The target was an SMP-30/Gluconolactonase/LRE-like region domain-containing protein from Pseudomonadota.

Target sequence, possibly a single domain of the protein: MPVAIDLLPAGVAGLGESPLWDHRSERLYWVDSIAPEILSSDAEGGDVRRWTLEQPVGSIGLASDGLIAALADGFYRFDPESGGVEAIAHPVMAPATRLNDGKADRHGRFLTASMRTGYDDDAGALFRLDADGGWAEIERGVAIGNAISFSPDGATLYFADSLDGHLRRYRYDVESGVIGPREDLVDCREQGSGPDGATVDSEGRIWAALVLAQAVACYSPQGKLLRSIPLPLPFPSCPAFGGPNLDTLYLTSIANSGHRLVADHPDAGRITAIRGLDARGIAEGVYA

Starting minibinder sequence: MTAAQLNVMIARAAISVNTAIHELGVNVPFTEEEKRVIDEAMKAVNKGTKLEYTEEELERILEILKEMKRKLVKAYEEKLAREGRQ

A model of the two together, with the target as the first chain:
């Protein structure tokens, strides 16, 4: 078996999410959504840095001069050098929601979805933040927005509501950021879990964390299950490709998401690294 | 729906019920059947295992969990009304 699966020694997150490889600095970033913290390390989990935030953090992405962070109420620039946080925009959000998963597109925009923090399964939405700081709500009626990812050419958007359990596909107009109609690509419940986070590799395959199935699944662009990899930790939350050659798949995991998912495993909340997949990621998009 | 799809829906419903029990601060007198259902479903979630029932039985379990959630939410809304926090 050429596949190697290891745990990074890097710090434990209670609610690990949003792993992000910054190819510019060769650093891995991720978050603990409810601690709340941004963390970083080198590719092997060494040289750990962490920053405490003032709001829950759903996701992070690359920005032209640092990172962008989706915090509970909006979009912020984050400077890893100073730890500084500066607001960009606050979309109009339903009560009892917070921003969750997010991903930069390939044209300088940042998409993020919200999730309900109460019990209204329709309260969440998908938002687009444009390069000029303007925003739009581009989808609605979700409980737990997740799996935001883009095809290699940037012209296909993937998205999910983890409660609904379908990985969706949309045409994505790269010039305007306007989406086409929803298509349900895969019912991931057939593999034992709705999807949490997802990423797309250089061949266009979609890698999705199956949080309730303790696995990461790989789907073709047409929705065929190509591969399922059992993982060593419960509640894997989000994959990202990284490392100097973009050929390591990192997965965050959940130790405790506040009585929703609570792992009984001594290493829960650590990052899993998978090598030898015969797969490469794509450099992350950069918010302008 | 298949048994695999039903098991995922049951897992999500059970997580929602268990969260509400711990977070909402209400006391709902559940039946013995309801107690068995939530206990068994949460054990399966925590162990990463499936419930081994027929599709008809799984559909019944899912309906029980949904009704438990409705009872918890109703009790919570009544609590807020008494406390003037609506």
């Amino acid at each position: 078996m050429p596949v190697a699966i290891d745990l990074l020694p890097a710090g434990v997150a209670g609610l690990g999410e949003s792993p992000l490889w910054d190819h510019r600095s060769e650093r891995l970033y991720w978050v603990d959504s409810i601690a709340p913290e941004i963390l970083s390390s080198d590719a092997e989990g060494g040289d750990v840095r962490r920053w405490t935030l003032e709001q829950p953090v759903g996701s992070i992405g690359l920005a032209s001069d640092g990172l962008i962070a989706a915090l509970a109420d909006g979009f912020y620039r984050f400077d890893p050098e100073s730890g500084g946080v500066e607001a960009i925009a606050h979309p109009v959000m339903a009560p009892a929601t917070r921003l969750n998963d997010g991903k930069a597109d390939r044209h300088g925009r940042f998409l993020t979805a919200s999730m309900r923090t109460g019990y209204d399964d329709d309260a969440g939405a998908l938002f687009r933040l444009d390069a000029d700081g303007g925003w739009a709500e581009i989808e609605r009626g979700v409980a737990i927005g997740n799996a935001i990812s883009f095809s290699p050419d940037g012209a296909t958007l993937y998205f999910a509501d983890s409660l609904d359990g379908h990985l969706r596909r949309y045409r994505y107009d790269v010039e305007s950021g306007v989406i086409g109609p929803r298509e349900d690509l895969v019912d991931c419940r057939e593999q034992g879990s709705g999807p949490d986070g997802a990423t797309v590799d250089s061949e266009g395959r979609i890698w999705a964390a199956l949080v309730l199935a303790q696995a990461v699944a790989c789907y073709s662009p047409q929705g065929k299950l190509l591969r399922s990899i059992p993982l060593p930790l419960p509640f894997p939350s989000c994959p990202a490709f990284g490392g100097p050659n973009l050929d390591t798949l990192y997965l965050t995991s959940i130790a405790n998401s506040g009585h929703r998912l609570v792992a009984d495993h001594p290493d829960a909340g650590r990052i899993t690294a998978i090598r030898g997949l015969d797969a490469r990621g794509i450099a992350e998009g950069v918010y302008a | 729906m298949t048994a695999a799809q039903l098991n995922v829906m049951i897992a999500r419903a059970a997580i929602s019920v268990n969260t509400a029990i711990h977070e909402l601060g209400v006391n709902v007198p559940f039946t013995e059947e309801e107690k068995r259902v939530i206990d068994e479903a949460m054990k399966a979630v925590n162990k990463g295992t499936k419930l081994e029932y027929t599709e008809e039985e799984l559909e019944r379990i899912l309906e029980i969990l949904k009704e438990m959630k409705r009872k918890l939410v109703k009790a919570y809304e009544e609590k807020l009304a008494r406390e003037g926090r609506q």

The structures and binding effects described here may be plausible, but all were computed and none was measured.

The first variant combined the binder mutations R12->L, T19->L and K66->D, and predicted affinity increased. On helix 1, L12 kept the arginine's contacts with target L163 and L212, a nonpolar pair that probably suited an uncharged partner better. L19 only grazed target R260, where the threonine had rested, and position 66 on helix 3 made no lasting contact before or after. Binder K69 also came near the similarly charged target R116. No single mutation could be credited, and all three were carried forward.

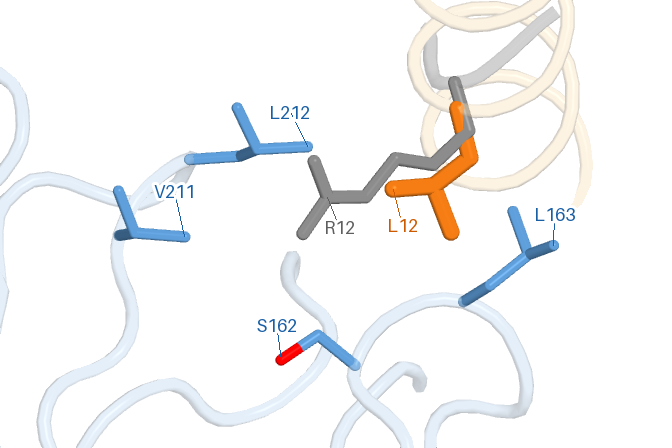
R12->L beside target S162, L163, V211 and L212, with the old side chain in gray, the new one in orange and target residues in blue. Here and below, any dashes link polar atoms that lie close in one sampled model; some don't hold up in repeat predictions, and the text doesn't count them.

With L19->Q, H22->N and N46->F, predicted affinity fell far below that of the best design so far. The binder adopted a different pose. On helix 2, N46 had hydrogen-bonded to the backbone of target V262, which a phenylalanine side chain cannot do, and F46 lay against target I144 and D196 instead. Position 22 moved from target H259 to S228, while Q19 found no stable partner. The new contacts apparently did not make up for the old arrangement.

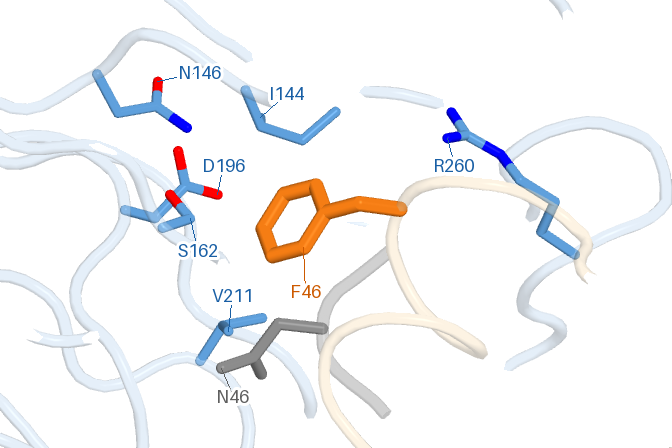
N46->F near target I144, D196 and R260, with the old binder overlaid on the variant's pose.

The variant carrying I15->T and V45->I was expected to be a much weaker binder. It could not be placed reliably on the target. I15 had rested against target R260 and L261, whereas V45 had only brushed target F235 and L261. A smaller, more polar residue at position 15 may have given up useful packing, though the extra bulk at 45 could also have contributed.

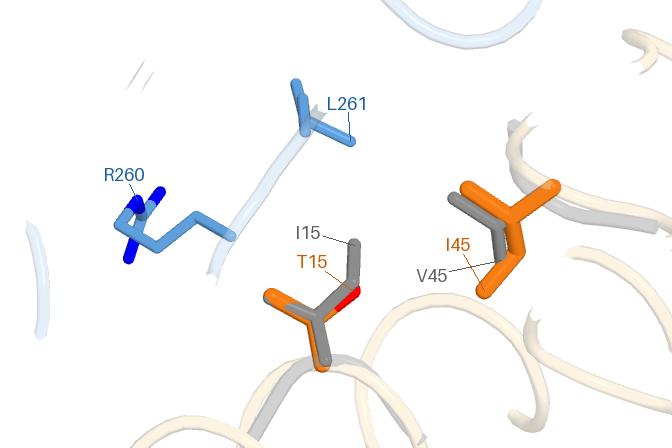
I15->T and V45->I, overlaid on the earlier pose, with target R260 and L261.

Pairing V8->N with L24->F also ranked far lower, and no dependable binding pose emerged. Both residues were on helix 1, where V8 had fitted against target R189, G192 and S193, and L24 against target Y119. Asparagine may have been too polar for the first site, or phenylalanine too large for the second.

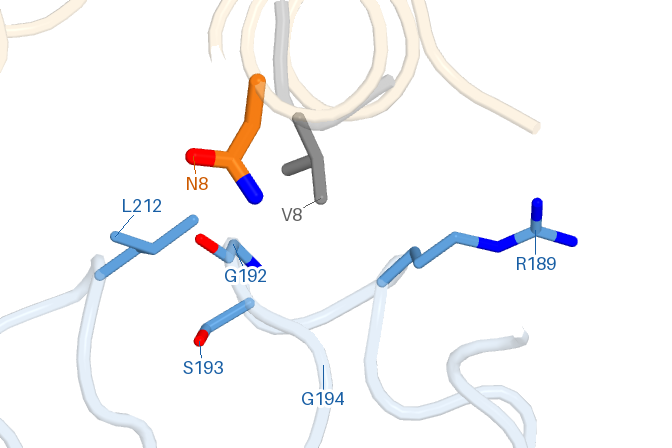
V8->N, overlaid on the earlier pose, near target R189, G192 and S193.

The single mutation L12->Y raised predicted affinity sharply. The tyrosine retained the leucine's contacts with target L163 and L212, extended to S162 and G194, and hydrogen-bonded to the G194 backbone. This site offered both nonpolar side chains and polar backbone, so a long aromatic residue with a hydroxyl tip probably matched it more fully. Y12 became part of the best design so far.

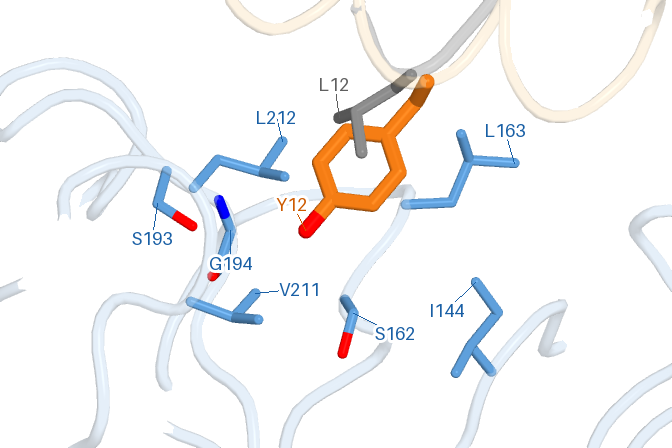
L12->Y among target S162, L163, G194 and L212.

Y12->E together with I15->Y was expected to reduce affinity greatly. The model gave no trustworthy placement for this variant. Glutamate replaced the ring with a negative charge that would have faced target L163 and L212, a likely mismatch. The larger residue at position 15 may also have fitted poorly beside target R260 and L261.

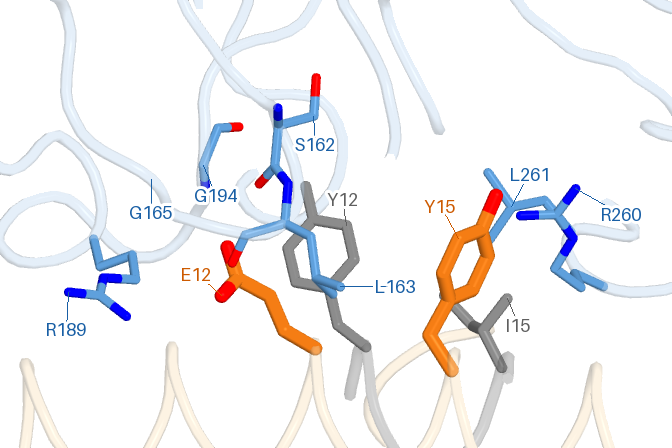
Y12->E and I15->Y with target S162, L163, G194, R260 and L261.

After A4->V alone, predicted affinity dropped steeply and the pose became uncertain. The alanine, near the start of helix 1, had made only glancing contact with target R189 and E190, so the contacts did not explain so large an effect. Valine's branched side chain may have crowded the approach to the target, and it is also less favorable in a helix.

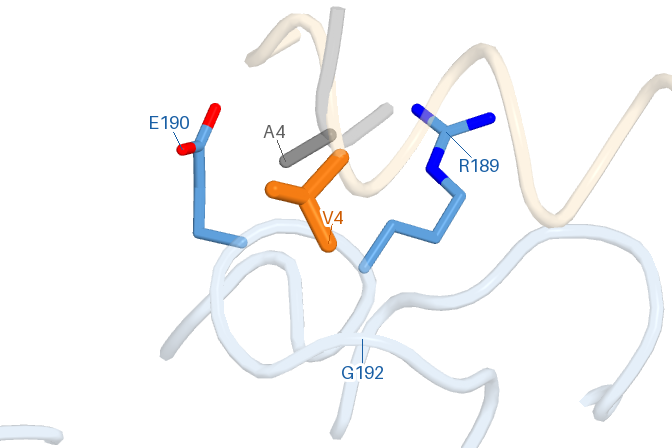
A4->V, overlaid on the earlier pose, beside target R189, E190 and G192.

The next variant, with N46->S, K50->R and Y76->F, ranked far below the best design so far. Its position on the target was unresolved. Serine may have been too short to keep the hydrogen bond from N46 to the target V262 backbone. However, Y76 on helix 3 had leaned on target Y119, and K50, in a loop, had skimmed target G192, so neither of the other mutations could be ruled out.

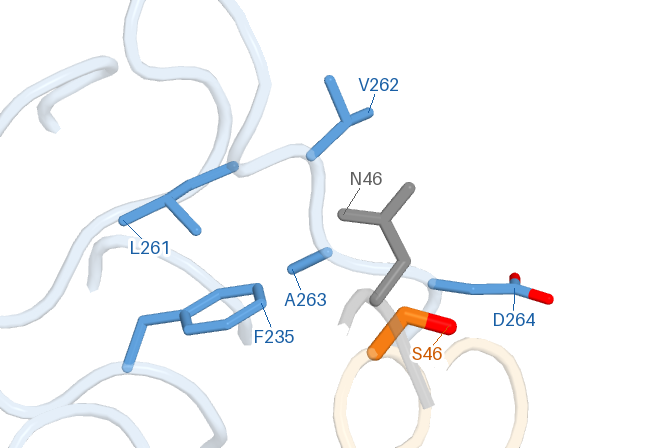
N46->S near target F235, L261, V262 and D264.

Predicted affinity decreased with M1->Q, Q5->R and I15->W. R5 formed salt bridges with target D187 and E190 where glutamine had made hydrogen bonds, a seemingly good match of charges, although it also lay against the positive target R189. W15 kept contact with target R260 but lost L261, and position 1 lost a faint contact with target R189. The missing nonpolar contact at position 15 was a plausible cause, and the salt bridges were not enough to carry the combination.

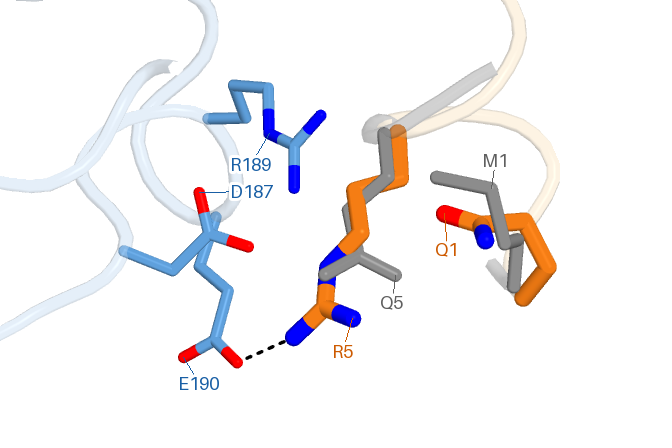
Q5->R and M1->Q with target D187, R189 and E190.

Combining I15->Q, L19->Q and E77->F gave what was expected to be a far weaker binder, with no convincing pose. I15 and L19 had both lain against target R260, and I15 against L261 as well, so the two glutamines probably removed useful nonpolar surface. E77 on helix 3 had scarcely reached target Y119, and the effect of replacing it was unclear.

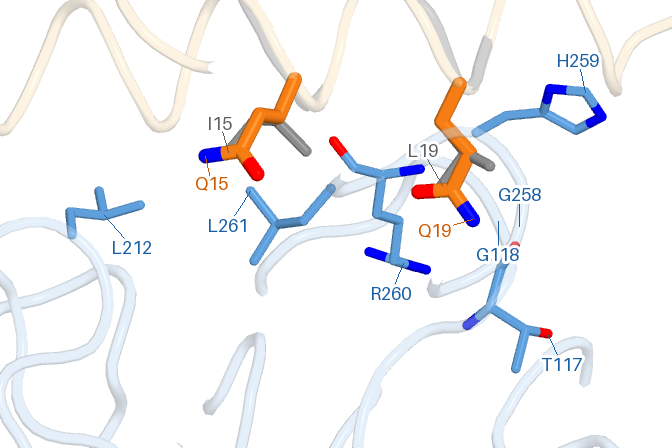
L19->Q and I15->Q, overlaid on the earlier pose, near target L212, H259, R260 and L261.

I15->M with L19->N was expected to enhance affinity. Methionine, flexible and still nonpolar, preserved the contacts with target R260 and L261 and added L212. N19 lay against target H259 and R260 and hydrogen-bonded to target Y119. Further along helix 1, the backbone of binder A20 gained a hydrogen bond to target Y119, and binder E23 gained one to target H259. The pair seemed to seat the helix better between two target loops, and both mutations were kept in the best design so far.

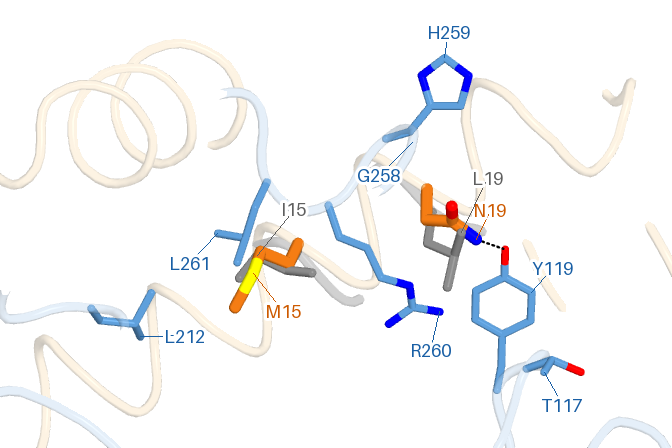
L19->N and I15->M among target Y119, L212, H259, R260 and L261.

With M9->Y and K69->Y, predicted affinity fell sharply. On helix 3, Y69 kept the lysine's packing and backbone hydrogen bond with target Y119, but lost its salt bridge to target D121. That bridge may have been worth more than relief from the nearby positive charge of target R116. Meanwhile, Y9 hydrogen-bonded to target R189 while binder Q5 lost contact with R189 and E190, offering a second possible explanation.

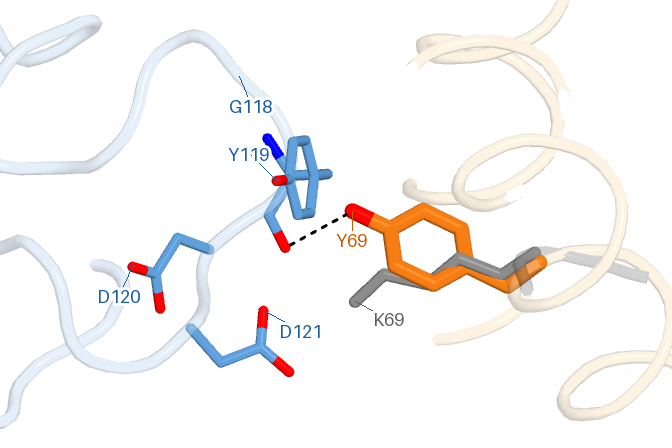
K69->Y beside target G118, Y119, D120 and D121.

The Q5->D and N18->H variant ranked much lower. Q5 had hydrogen-bonded to target D187 and E190, whereas D5 held no consistent contact, probably because those acidic residues repelled it. H18 preserved the hydrogen bond to the target H259 backbone and added packing there. Elsewhere, binder V8, Y12 and M15 lost contact with target S193, I144 and R260, respectively, and new hydrogen bonds to the target backbone apparently did not compensate.

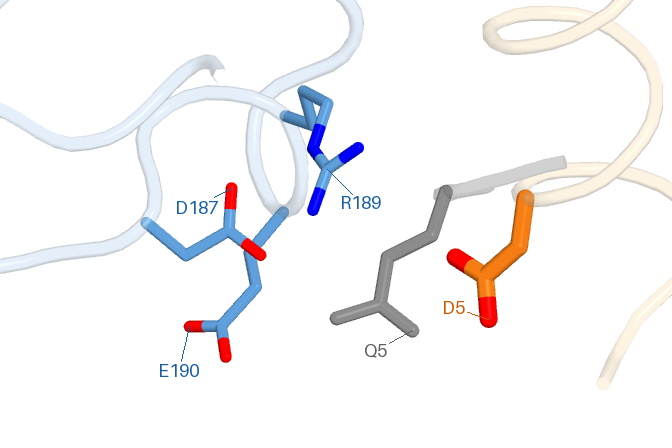
Q5->D near target D187, R189 and E190.

A large decrease in predicted affinity followed M1->Q, Y12->T and N18->I. The complex could not be modelled with confidence. Threonine was presumably too small to span target I144, S162, L163, G194 and L212 as Y12 had, and an isoleucine side chain could not replace the hydrogen bond from N18 to the target H259 backbone. M1 had been only marginally involved.

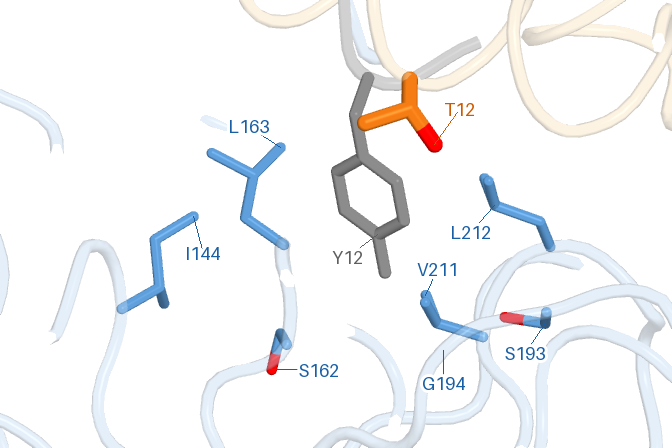
Y12->T among target I144, S162, L163, G194 and L212.

Together, A4->Q, E23->K and N46->Y were expected to reduce affinity substantially. Y46 touched target V262 but lacked the asparagine's hydrogen bond to its backbone. K23 left target H259 for the backbone of T117, and Q4 bonded to the backbone of target E190. Binder Q5 and N19 also lost their hydrogen bonds to target E190 and Y119, respectively. The new bonds seemed a poor exchange for the established ones.

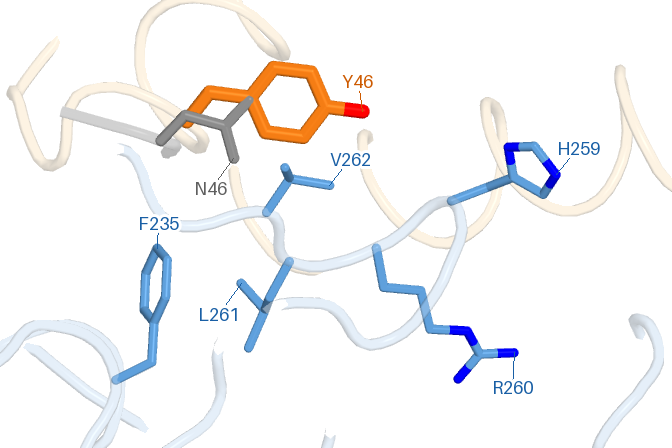
N46->Y near target F235, L261 and V262.

The variant with Y12->I and N19->I was expected to bind much more weakly than the best design so far. Of the tyrosine's partners, I12 reached only target L163. I19 still lay against target H259 and R260 but could not hydrogen-bond to target Y119, and binder A20 lost its hold on Y119 too. Both mutations probably contributed, despite a new hydrogen bond from binder S16 to target R116.

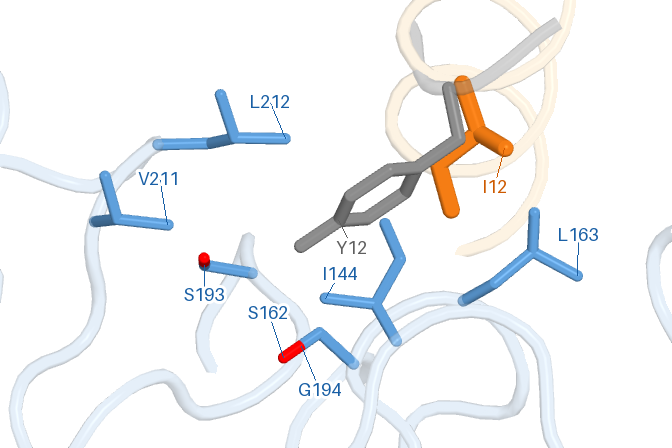
Y12->I among target I144, S162, L163, G194 and L212.

The best design overall was the variant that introduced M15 and N19. It differed from the starting binder by R12->Y, I15->M, T19->N and K66->D, ranked far higher, and had a confidently predicted interface.

Final sequence: MTAAQLNVMIAYAAMSVNNAIHELGVNVPFTEEEKRVIDEAMKAVNKGTKLEYTEEELERILEILDEMKRKLVKAYEEKLAREGRQ

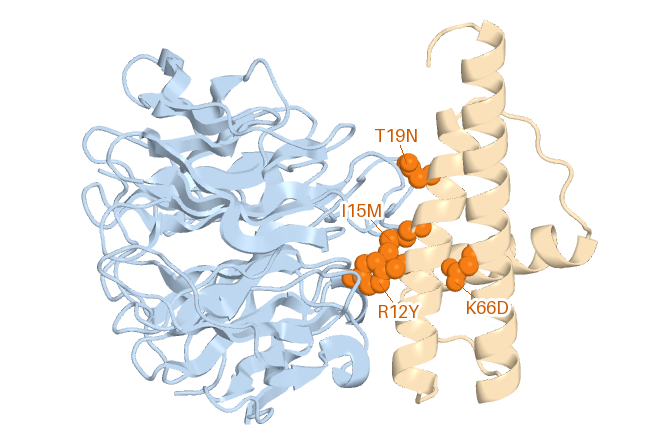
The whole final complex, with the target in pale blue, the binder in pale orange and the side chains that differ from the start as orange spheres.

The predictions favored an interface carried mainly by binder helix 1. The clearest preference, isolated by a single mutation, was for tyrosine at position 12, covering the target surface around L163, G194 and L212. Its hydrogen bond to G194 was absent from the final model, suggesting that broad packing was the more durable benefit. Methionine at 15 and asparagine at 19 were favored as a pair, providing flexible nonpolar contact with target L212 and L261 and a short polar link to target Y119. D66 came along with other mutations and had no evident interface role.

Around that center, the favored binder kept a small alanine at 4, a neutral hydrogen-bonding glutamine at 5 facing target D187 and E190, and aliphatic residues at 8 and 24. Binder N18, H22 and E23 engaged target H259, binder N46 bonded to the target V262 backbone, binder K69 paired with target D121, and binder V73 rested on target Y119.

The predictions disfavored valine at 4 directly. The other warnings came from combined mutations and were less certain: small or acidic residues at 12, polar or bulky aromatic residues at 15, either charge at 5, glutamine or isoleucine at 19, and replacement of N46 or K69. Extra hydrogen bonds or salt bridges did not by themselves signal higher predicted affinity, particularly when existing contacts were lost in the same variant.